Ile60 of bacterial 50S ribosomal protein L17 presents a hydrophobic side chain near the start of a helix, just after a polar loop. In the starting nanobody design, binder Val33 and Phe52 lay against it, CDR2 extended to a second target helix bearing Ser77 and Phe80, and CDR3 ran along the loop.

Target sequence: MRHRKKGRRLGRFSSEKNALMRNLLTSLFKYESVITTEAKAKELIPVAEKVISIARKQDINAIRRVSGIIYEKEVASKIFSSTDLFRKESGHFHVYKLGVRQGDGAPLVKIALIK

Starting nanobody: QVQLQESGGGLVQPGGSLRLSCAASGFTILDAVMGWFRQAPGKEREFVAASFFSRGVTNYADSVKGRFTISTDNAKNTVYLQMNSLNSGDTAVYYCAALTSDNRRIRRPEHYDYWGQGTQVTVSS

The two are predicted to dock like this:
Amino acid sequence: MRHRKKGRRLGRFSSEKNALMRNLLTSLFKYESVITTEAKAKELIPVAEKVISIARKQDINAIRRVSGIIYEKEVASKIFSSTDLFRKESGHFHVYKLGVRQGDGAPLVKIALIK
Amino acid sequence: QVQLQESGGGLVQPGGSLRLSCAASGFTILDAVMGWFRQAPGKEREFVAASFFSRGVTNYADSVKGRFTISTDNAKNTVYLQMNSLNSGDTAVYYCAALTSDNRRIRRPEHYDYWGQGTQVTVSS
Repeated sequence: MRHRKKGRRLGRFSSEKNALMRNLLTSLFKYESVITTEAKAKELIPVAEKVISIARKQDINAIRRVSGIIYEKEVASKIFSSTDLFRKESGHFHVYKLGVRQGDGAPLVKIALIK
Repeated sequence: QVQLQESGGGLVQPGGSLRLSCAASGFTILDAVMGWFRQAPGKEREFVAASFFSRGVTNYADSVKGRFTISTDNAKNTVYLQMNSLNSGDTAVYYCAALTSDNRRIRRPEHYDYWGQGTQVTVSS
């Protein structure tokens, strides 16, 4: 019984975490900044860099992969059209500390896209 | 047998508009990247616009962004290029192209598998 709960939590966590990550990614590229917890930012930035790396290839397979990650089609199109994103290999984001969230005290940050 | 047939070219005044059409046969345009390229006299064929319509990903050359719109009529298996605010720099032969192969870049004309015959667009003062 207890092992069943662990299995279901892991599956739900992966599905919910995937949806959260995709929402944050979509917002980050749409608005070129996003506010989130420091823990989520540490997970988000490597994935956002990977999206840029994939998009740099500018081929059909890159379009399939990025459009499968980014929810909004216009945001995916923006990524492929942003030639300034492809000038450097990495280091596209800066993190600014914003203090703590009211309620649970989680550290907040702003992630900004640096072209 | 794949065929691409452009139409809608012609003579237009600066600031005017044209809509180019590209009727496709032998494949479904939703399964391909459909592109528009142009070639002015003495110049290399250059990228104008492309779309992977089934994925909703669209890409424009900087020189036409905001003025040109690529679209489709899936019932007619036809791609359009709406060209607004035309200027003399837009004078060229316009080509429709289809890219069906993986690992091919959408902005590179040499990577496209199929081409139409071209249609002339002339913007005259």

Both chains are numbered sequentially, without an antibody numbering scheme. All structures, and all gains, losses and neutral effects, were computed rather than measured. Each step mutated the parent sequence, meaning the best design up to that point.

## Step 1: F52I

F52I replaced the CDR2 ring that rested on target Ile60, Ile63 and Arg64. Predicted binding was impaired. No reliable pose emerged, but isoleucine probably could not cover the same surface.

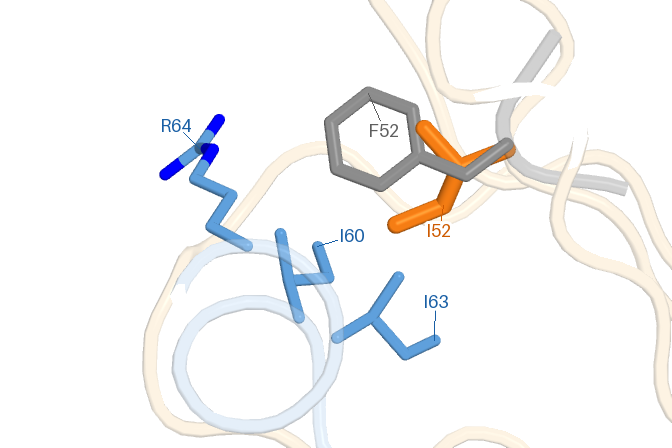
F52I beside target Ile60, Ile63 and Arg64, with the old side chain gray, the new one orange and target residues blue. Throughout, dashed lines are the polar contacts of just the one model drawn; the description keeps to bonds found in a majority of the models.

## Step 2: R105H

R105H removed a CDR3 arginine that hydrogen-bonded to the backbone of target Lys57. The variant was predicted to outperform the parent sequence and took its place. Histidine lay against target Gln58, suggesting that a compact ring suited this loop better than a long, flexible cation.

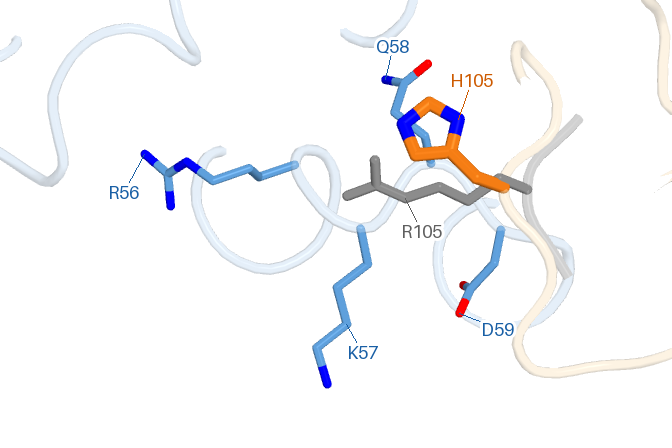
R105H with target Arg56, Lys57, Gln58 and Asp59.

## Step 3: R107Y

R107Y altered a CDR3 residue that only grazed target Gln58, Ser81 and Thr83. Next to the parent sequence, modelled binding was worse. Tyrosine contacted Gln58 and bonded to the target Phe80 backbone, while binder Asn59 lost its hydrogen bonds to both, possibly through competition.

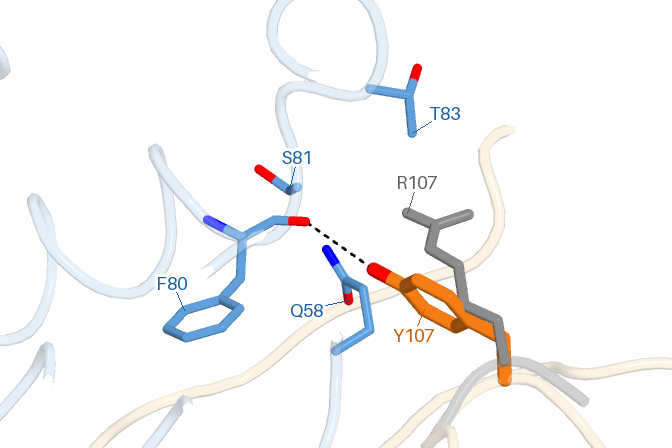
R107Y with target Gln58, Phe80, Ser81 and Thr83.

## Step 4: R104N+R107E

R104N+R107E removed two CDR3 arginines, both in marginal contact around target Gln58. The computed result was weaker binding. Neither replacement engaged closely, and binder Phe52, Gly56 and Ile106 lost contacts despite gains elsewhere. The effects of the two mutations could not be separated.

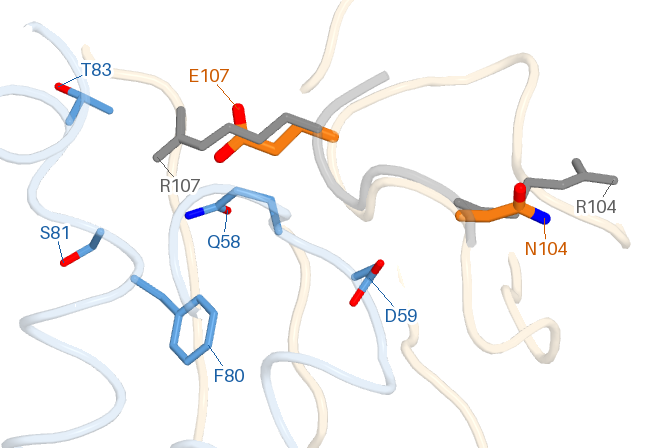
R104N+R107E with target Gln58, Asp59, Phe80, Ser81 and Thr83.

## Step 5: V33A+D102K

V33A+D102K shortened the CDR1 residue on target Ile60 and reversed a CDR3 charge that formed a salt bridge with target Arg64. The variant performed better in prediction and became the parent sequence. Binder Ala33 still touched Ile60, while Lys102 lay against it and formed main-chain hydrogen bonds with target Ile60 and Asn61. These may have outweighed repulsion from Arg64, although neither mutation was tested alone.

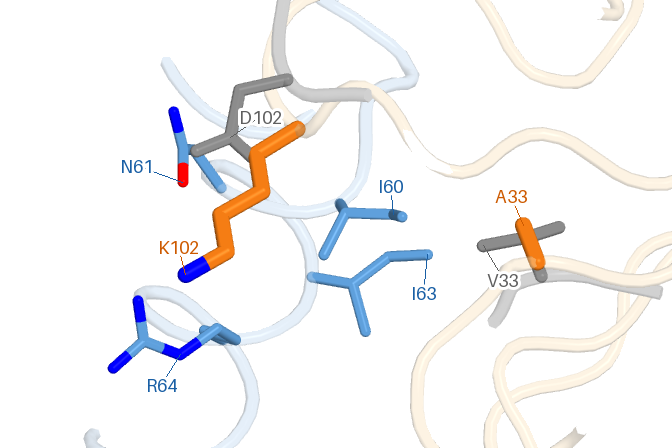
V33A+D102K with target Ile60, Asn61, Ile63 and Arg64.

## Step 6: R107F

R107F replaced the arginine skirting target Gln58 and Thr83. The variant was expected to bind about as well as the parent sequence, which was retained. Phenylalanine met Gln58, and binder Asn59 again lost its hydrogen bonds, so that loss alone could not explain the tyrosine result.

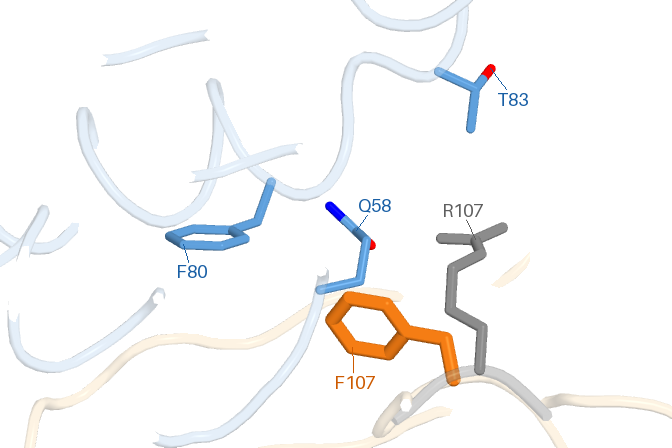
R107F with target Gln58, Phe80 and Thr83.

## Step 7: G56Y

G56Y added a ring where CDR2 had only brushed target Lys73 and Ser77. A predicted loss of binding followed. Tyrosine reached Lys73, but its bulk may have been awkward at this point in the loop.

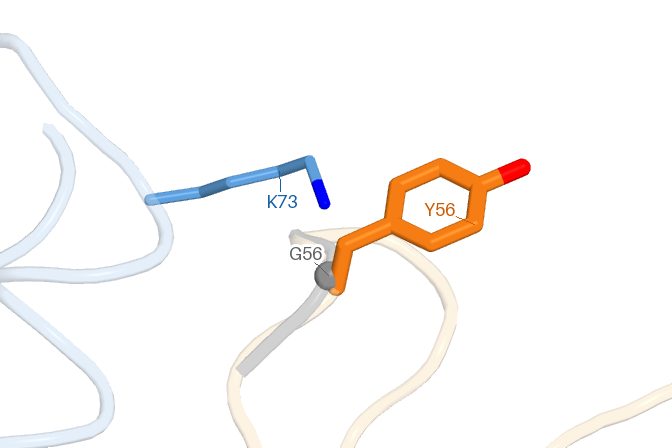
G56Y with target Lys73.

## Step 8: F52I

F52I again removed the ring on target Ile60, Ile63 and Arg64, now in the updated parent sequence. Its computed performance was far worse. Isoleucine touched both target isoleucines but missed Arg64, and binder Val57 left target Phe80, suggesting that the ring helped to seat CDR2.

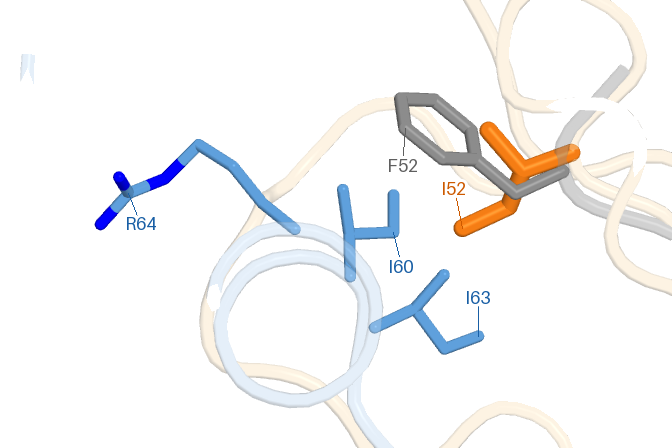
F52I with target Ile60, Ile63 and Arg64.

## Step 9: G56S

G56S gave a small side chain to the glycine near target Lys73 and Ser77. Modelled binding roughly equalled that of the parent sequence, so glycine stayed. Serine contacted Lys73, as tyrosine had, and was presumably tolerated because it was smaller.

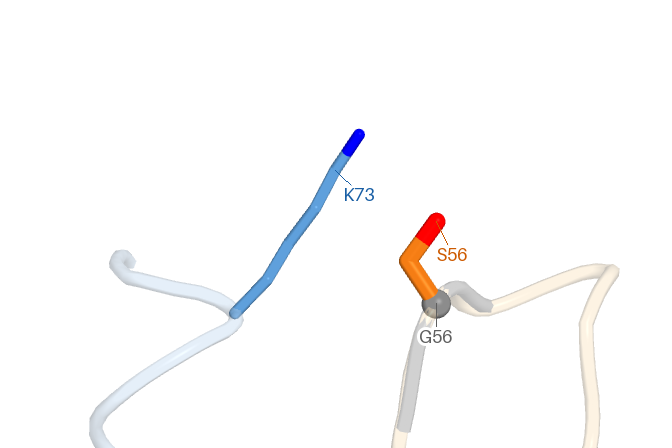
G56S with target Lys73.

## Step 10: H105F+R107L

H105F+R107L replaced the histidine on target Gln58 and the arginine near Gln58 and Thr83. Predicted binding was severely impaired, and the binder could not be placed reliably. Two hydrophobic residues may have suited this polar edge poorly, although their separate effects were unknown.

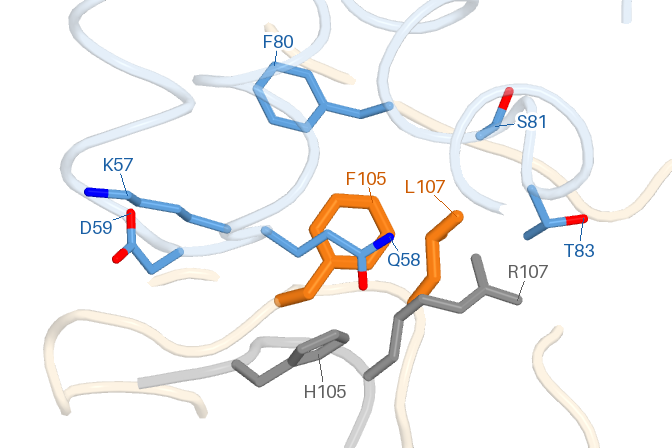
H105F+R107L with target residues including Lys57, Gln58, Asp59 and Thr83.

## Step 11: N59V

N59V removed a CDR2 amide that hydrogen-bonded to target Gln58 and the Phe80 backbone. The variant was computed to outperform the parent sequence and was carried forward. Valine settled against target Phe80 and Ser81, while binder Arg107 took over both hydrogen bonds. The interface thus appeared to gain packing without leaving those polar groups unpaired.

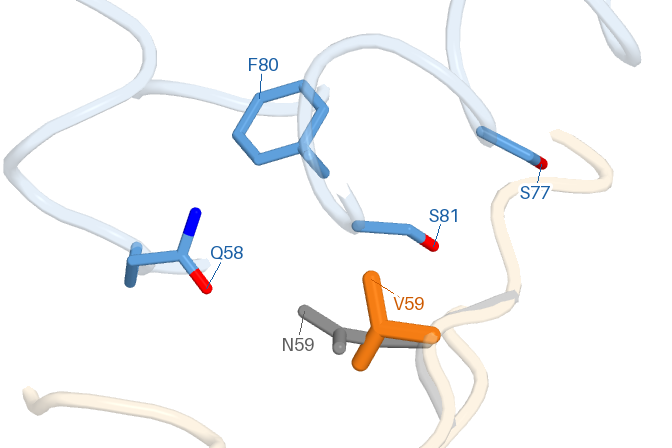
N59V with target Gln58, Ser77, Phe80 and Ser81.

## Step 12: F52W

F52W enlarged the ring over target Ile60, Ile63 and Arg64. The variant was predicted to bind far worse than the parent sequence. Tryptophan kept those partners, but binder Arg55 and Lys102 lost hydrogen bonds, perhaps because the indole displaced its neighbours.

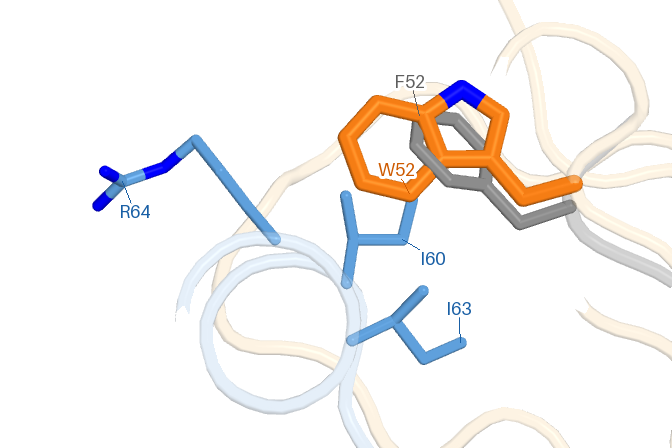
F52W with target Ile60, Ile63 and Arg64.

## Step 13: F52M+G56D

F52M+G56D changed the same ring together with the glycine whose backbone bonded to target Ser77. Computed binding declined. Methionine retained the ring's partners, whereas aspartate met target Lys73 and the Ser77 bond disappeared. Either the lost aromatic surface or the new carboxylate could have been responsible.

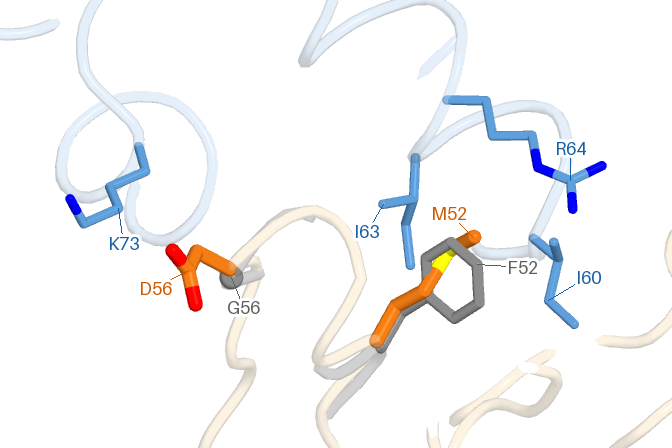
F52M+G56D with target Ile60, Ile63, Arg64 and Lys73.

## Step 14: F52Y+G56S

F52Y+G56S revisited the ring on the target Ile60 helix and the glycine bonded to target Ser77. Predicted performance was on par with the parent sequence, which was kept. Tyrosine preserved the packing and hydrogen-bonded to target Arg64, while serine exchanged the Ser77 bond for contact with target Lys73. A six-membered aromatic ring seemed to fit with or without a hydroxyl.

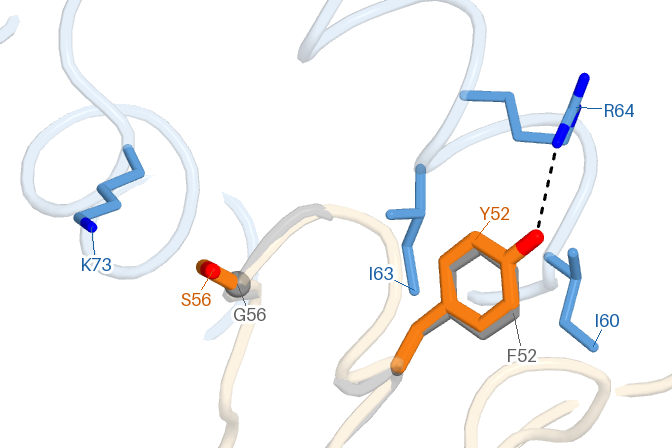
F52Y+G56S with target Ile60, Ile63, Arg64 and Lys73.

## Step 15: V57L

V57L lengthened the CDR2 side chain lying against target Ile63 and Phe80. Relative to the parent sequence, modelled binding was much weaker. Leucine also reached target Ala76 and Ser77, but binder Arg55 and Gly56 lost hydrogen bonds, suggesting that the space was overfilled.

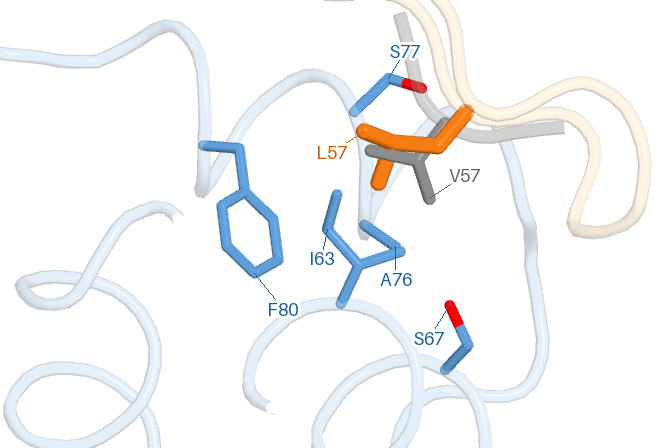
V57L with target Ile63, Ser67, Ala76, Ser77 and Phe80.

## Step 16: S101L+R104P

S101L+R104P changed two CDR3 residues that lightly touched target Ile60. A large predicted impairment followed. Leucine found no stable partner, while proline engaged Ile60 and binder Lys102 lost its main-chain bond there. Binder Gly56 and Val57 also lost contacts, so the pair may have shifted the whole interface.

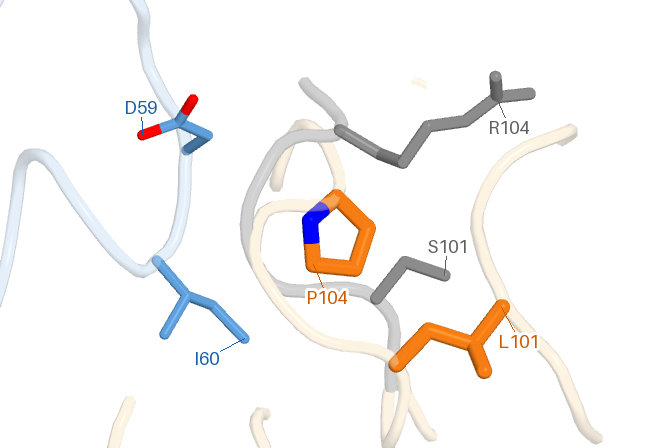
S101L+R104P with target Asp59 and Ile60.

## Step 17: I106E

I106E put a charge on the CDR3 residue that lay along target Gln58 and Asp59 and paired with the Gln58 backbone. The variant fared far worse than the parent sequence in prediction and gave no dependable pose. Lost packing and repulsion from Asp59 were plausible causes.

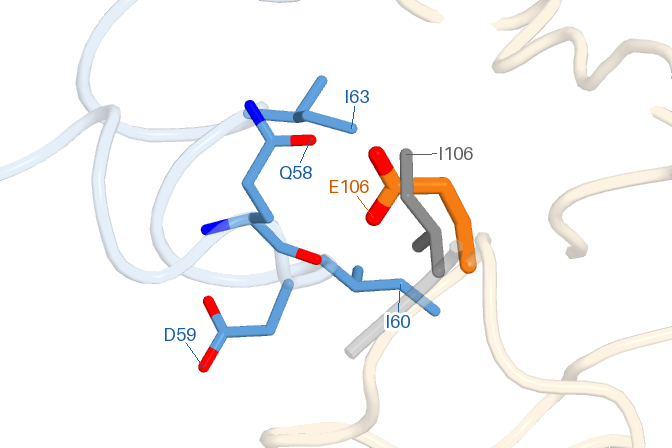
I106E with target Gln58, Asp59, Ile60 and Ile63.

## Step 18: V57S

V57S made the residue against target Ile63 and Phe80 smaller and polar. Expected binding fell far below that of the parent sequence. The complex could not be modelled with confidence, but serine probably left this hydrophobic patch poorly covered.

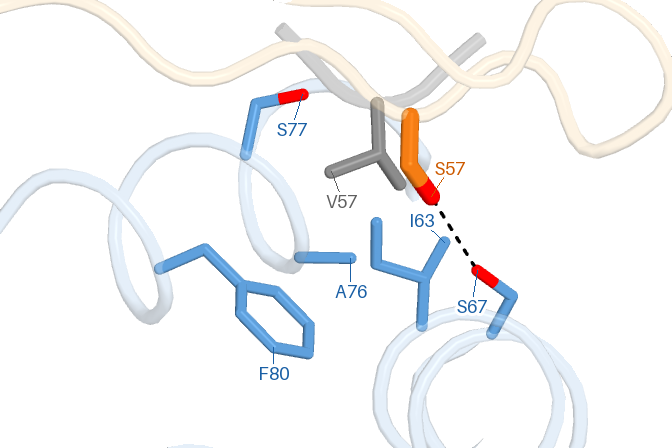
V57S with target Ile63, Ser67, Ala76, Ser77 and Phe80.

## Step 19: N103Y

N103Y enlarged a CDR3 residue at the fringe of target Asp59 and Asn61. There was essentially no net effect on predicted binding, and the mutation was not adopted. Tyrosine leaned on Asn61 while binder Lys102 lost a hydrogen bond to it, changes that may have cancelled.

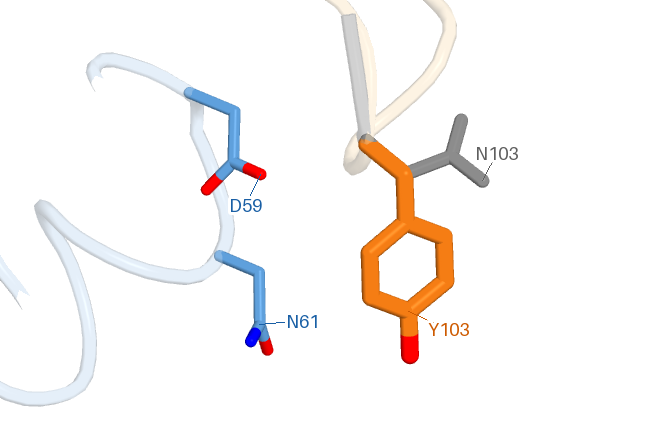
N103Y with target Asp59 and Asn61.

## The resulting design

The best design carried V33A+N59V+D102K+R105H. It was predicted to bind far better than the starting nanobody, and its interface was modelled with confidence.

Final sequence: QVQLQESGGGLVQPGGSLRLSCAASGFTILDAAMGWFRQAPGKEREFVAASFFSRGVTVYADSVKGRFTISTDNAKNTVYLQMNSLNSGDTAVYYCAALTSKNRHIRRPEHYDYWGQGTQVTVSS

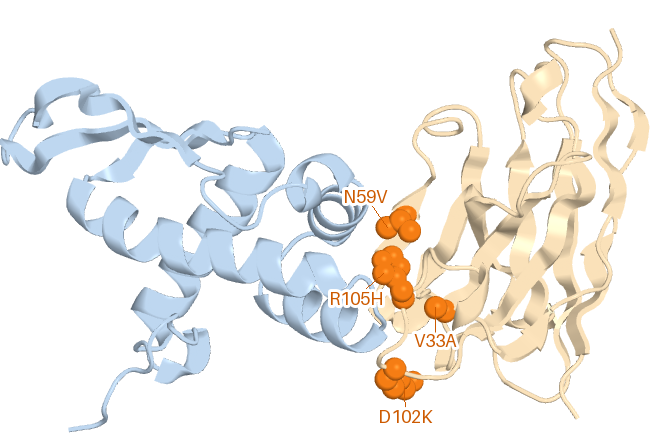
The final complex, with the target pale blue, the binder pale orange and side chains that differ from the start as orange spheres.

The predictions favoured a closely sized hydrophobic surface on CDR2. Binder position 52 suited phenylalanine or tyrosine over target Ile60, Ile63 and Arg64, position 57 suited valine against target Ile63 and Phe80, and valine at 59 extended the packing to target Ser81. Position 56 was best kept small, as glycine or serine.

In CDR3, they favoured His105 and Ile106 along the target Gln58 loop, Arg107 supplying hydrogen bonds, and Lys102 against target Ile60 in combination with Ala33 of CDR1. They disfavoured isoleucine or tryptophan at 52, a longer or polar residue at 57, glutamate at 106, and the pairs H105F+R107L and S101L+R104P. Added bulk generally brought no predicted benefit, even when it reached more of the target.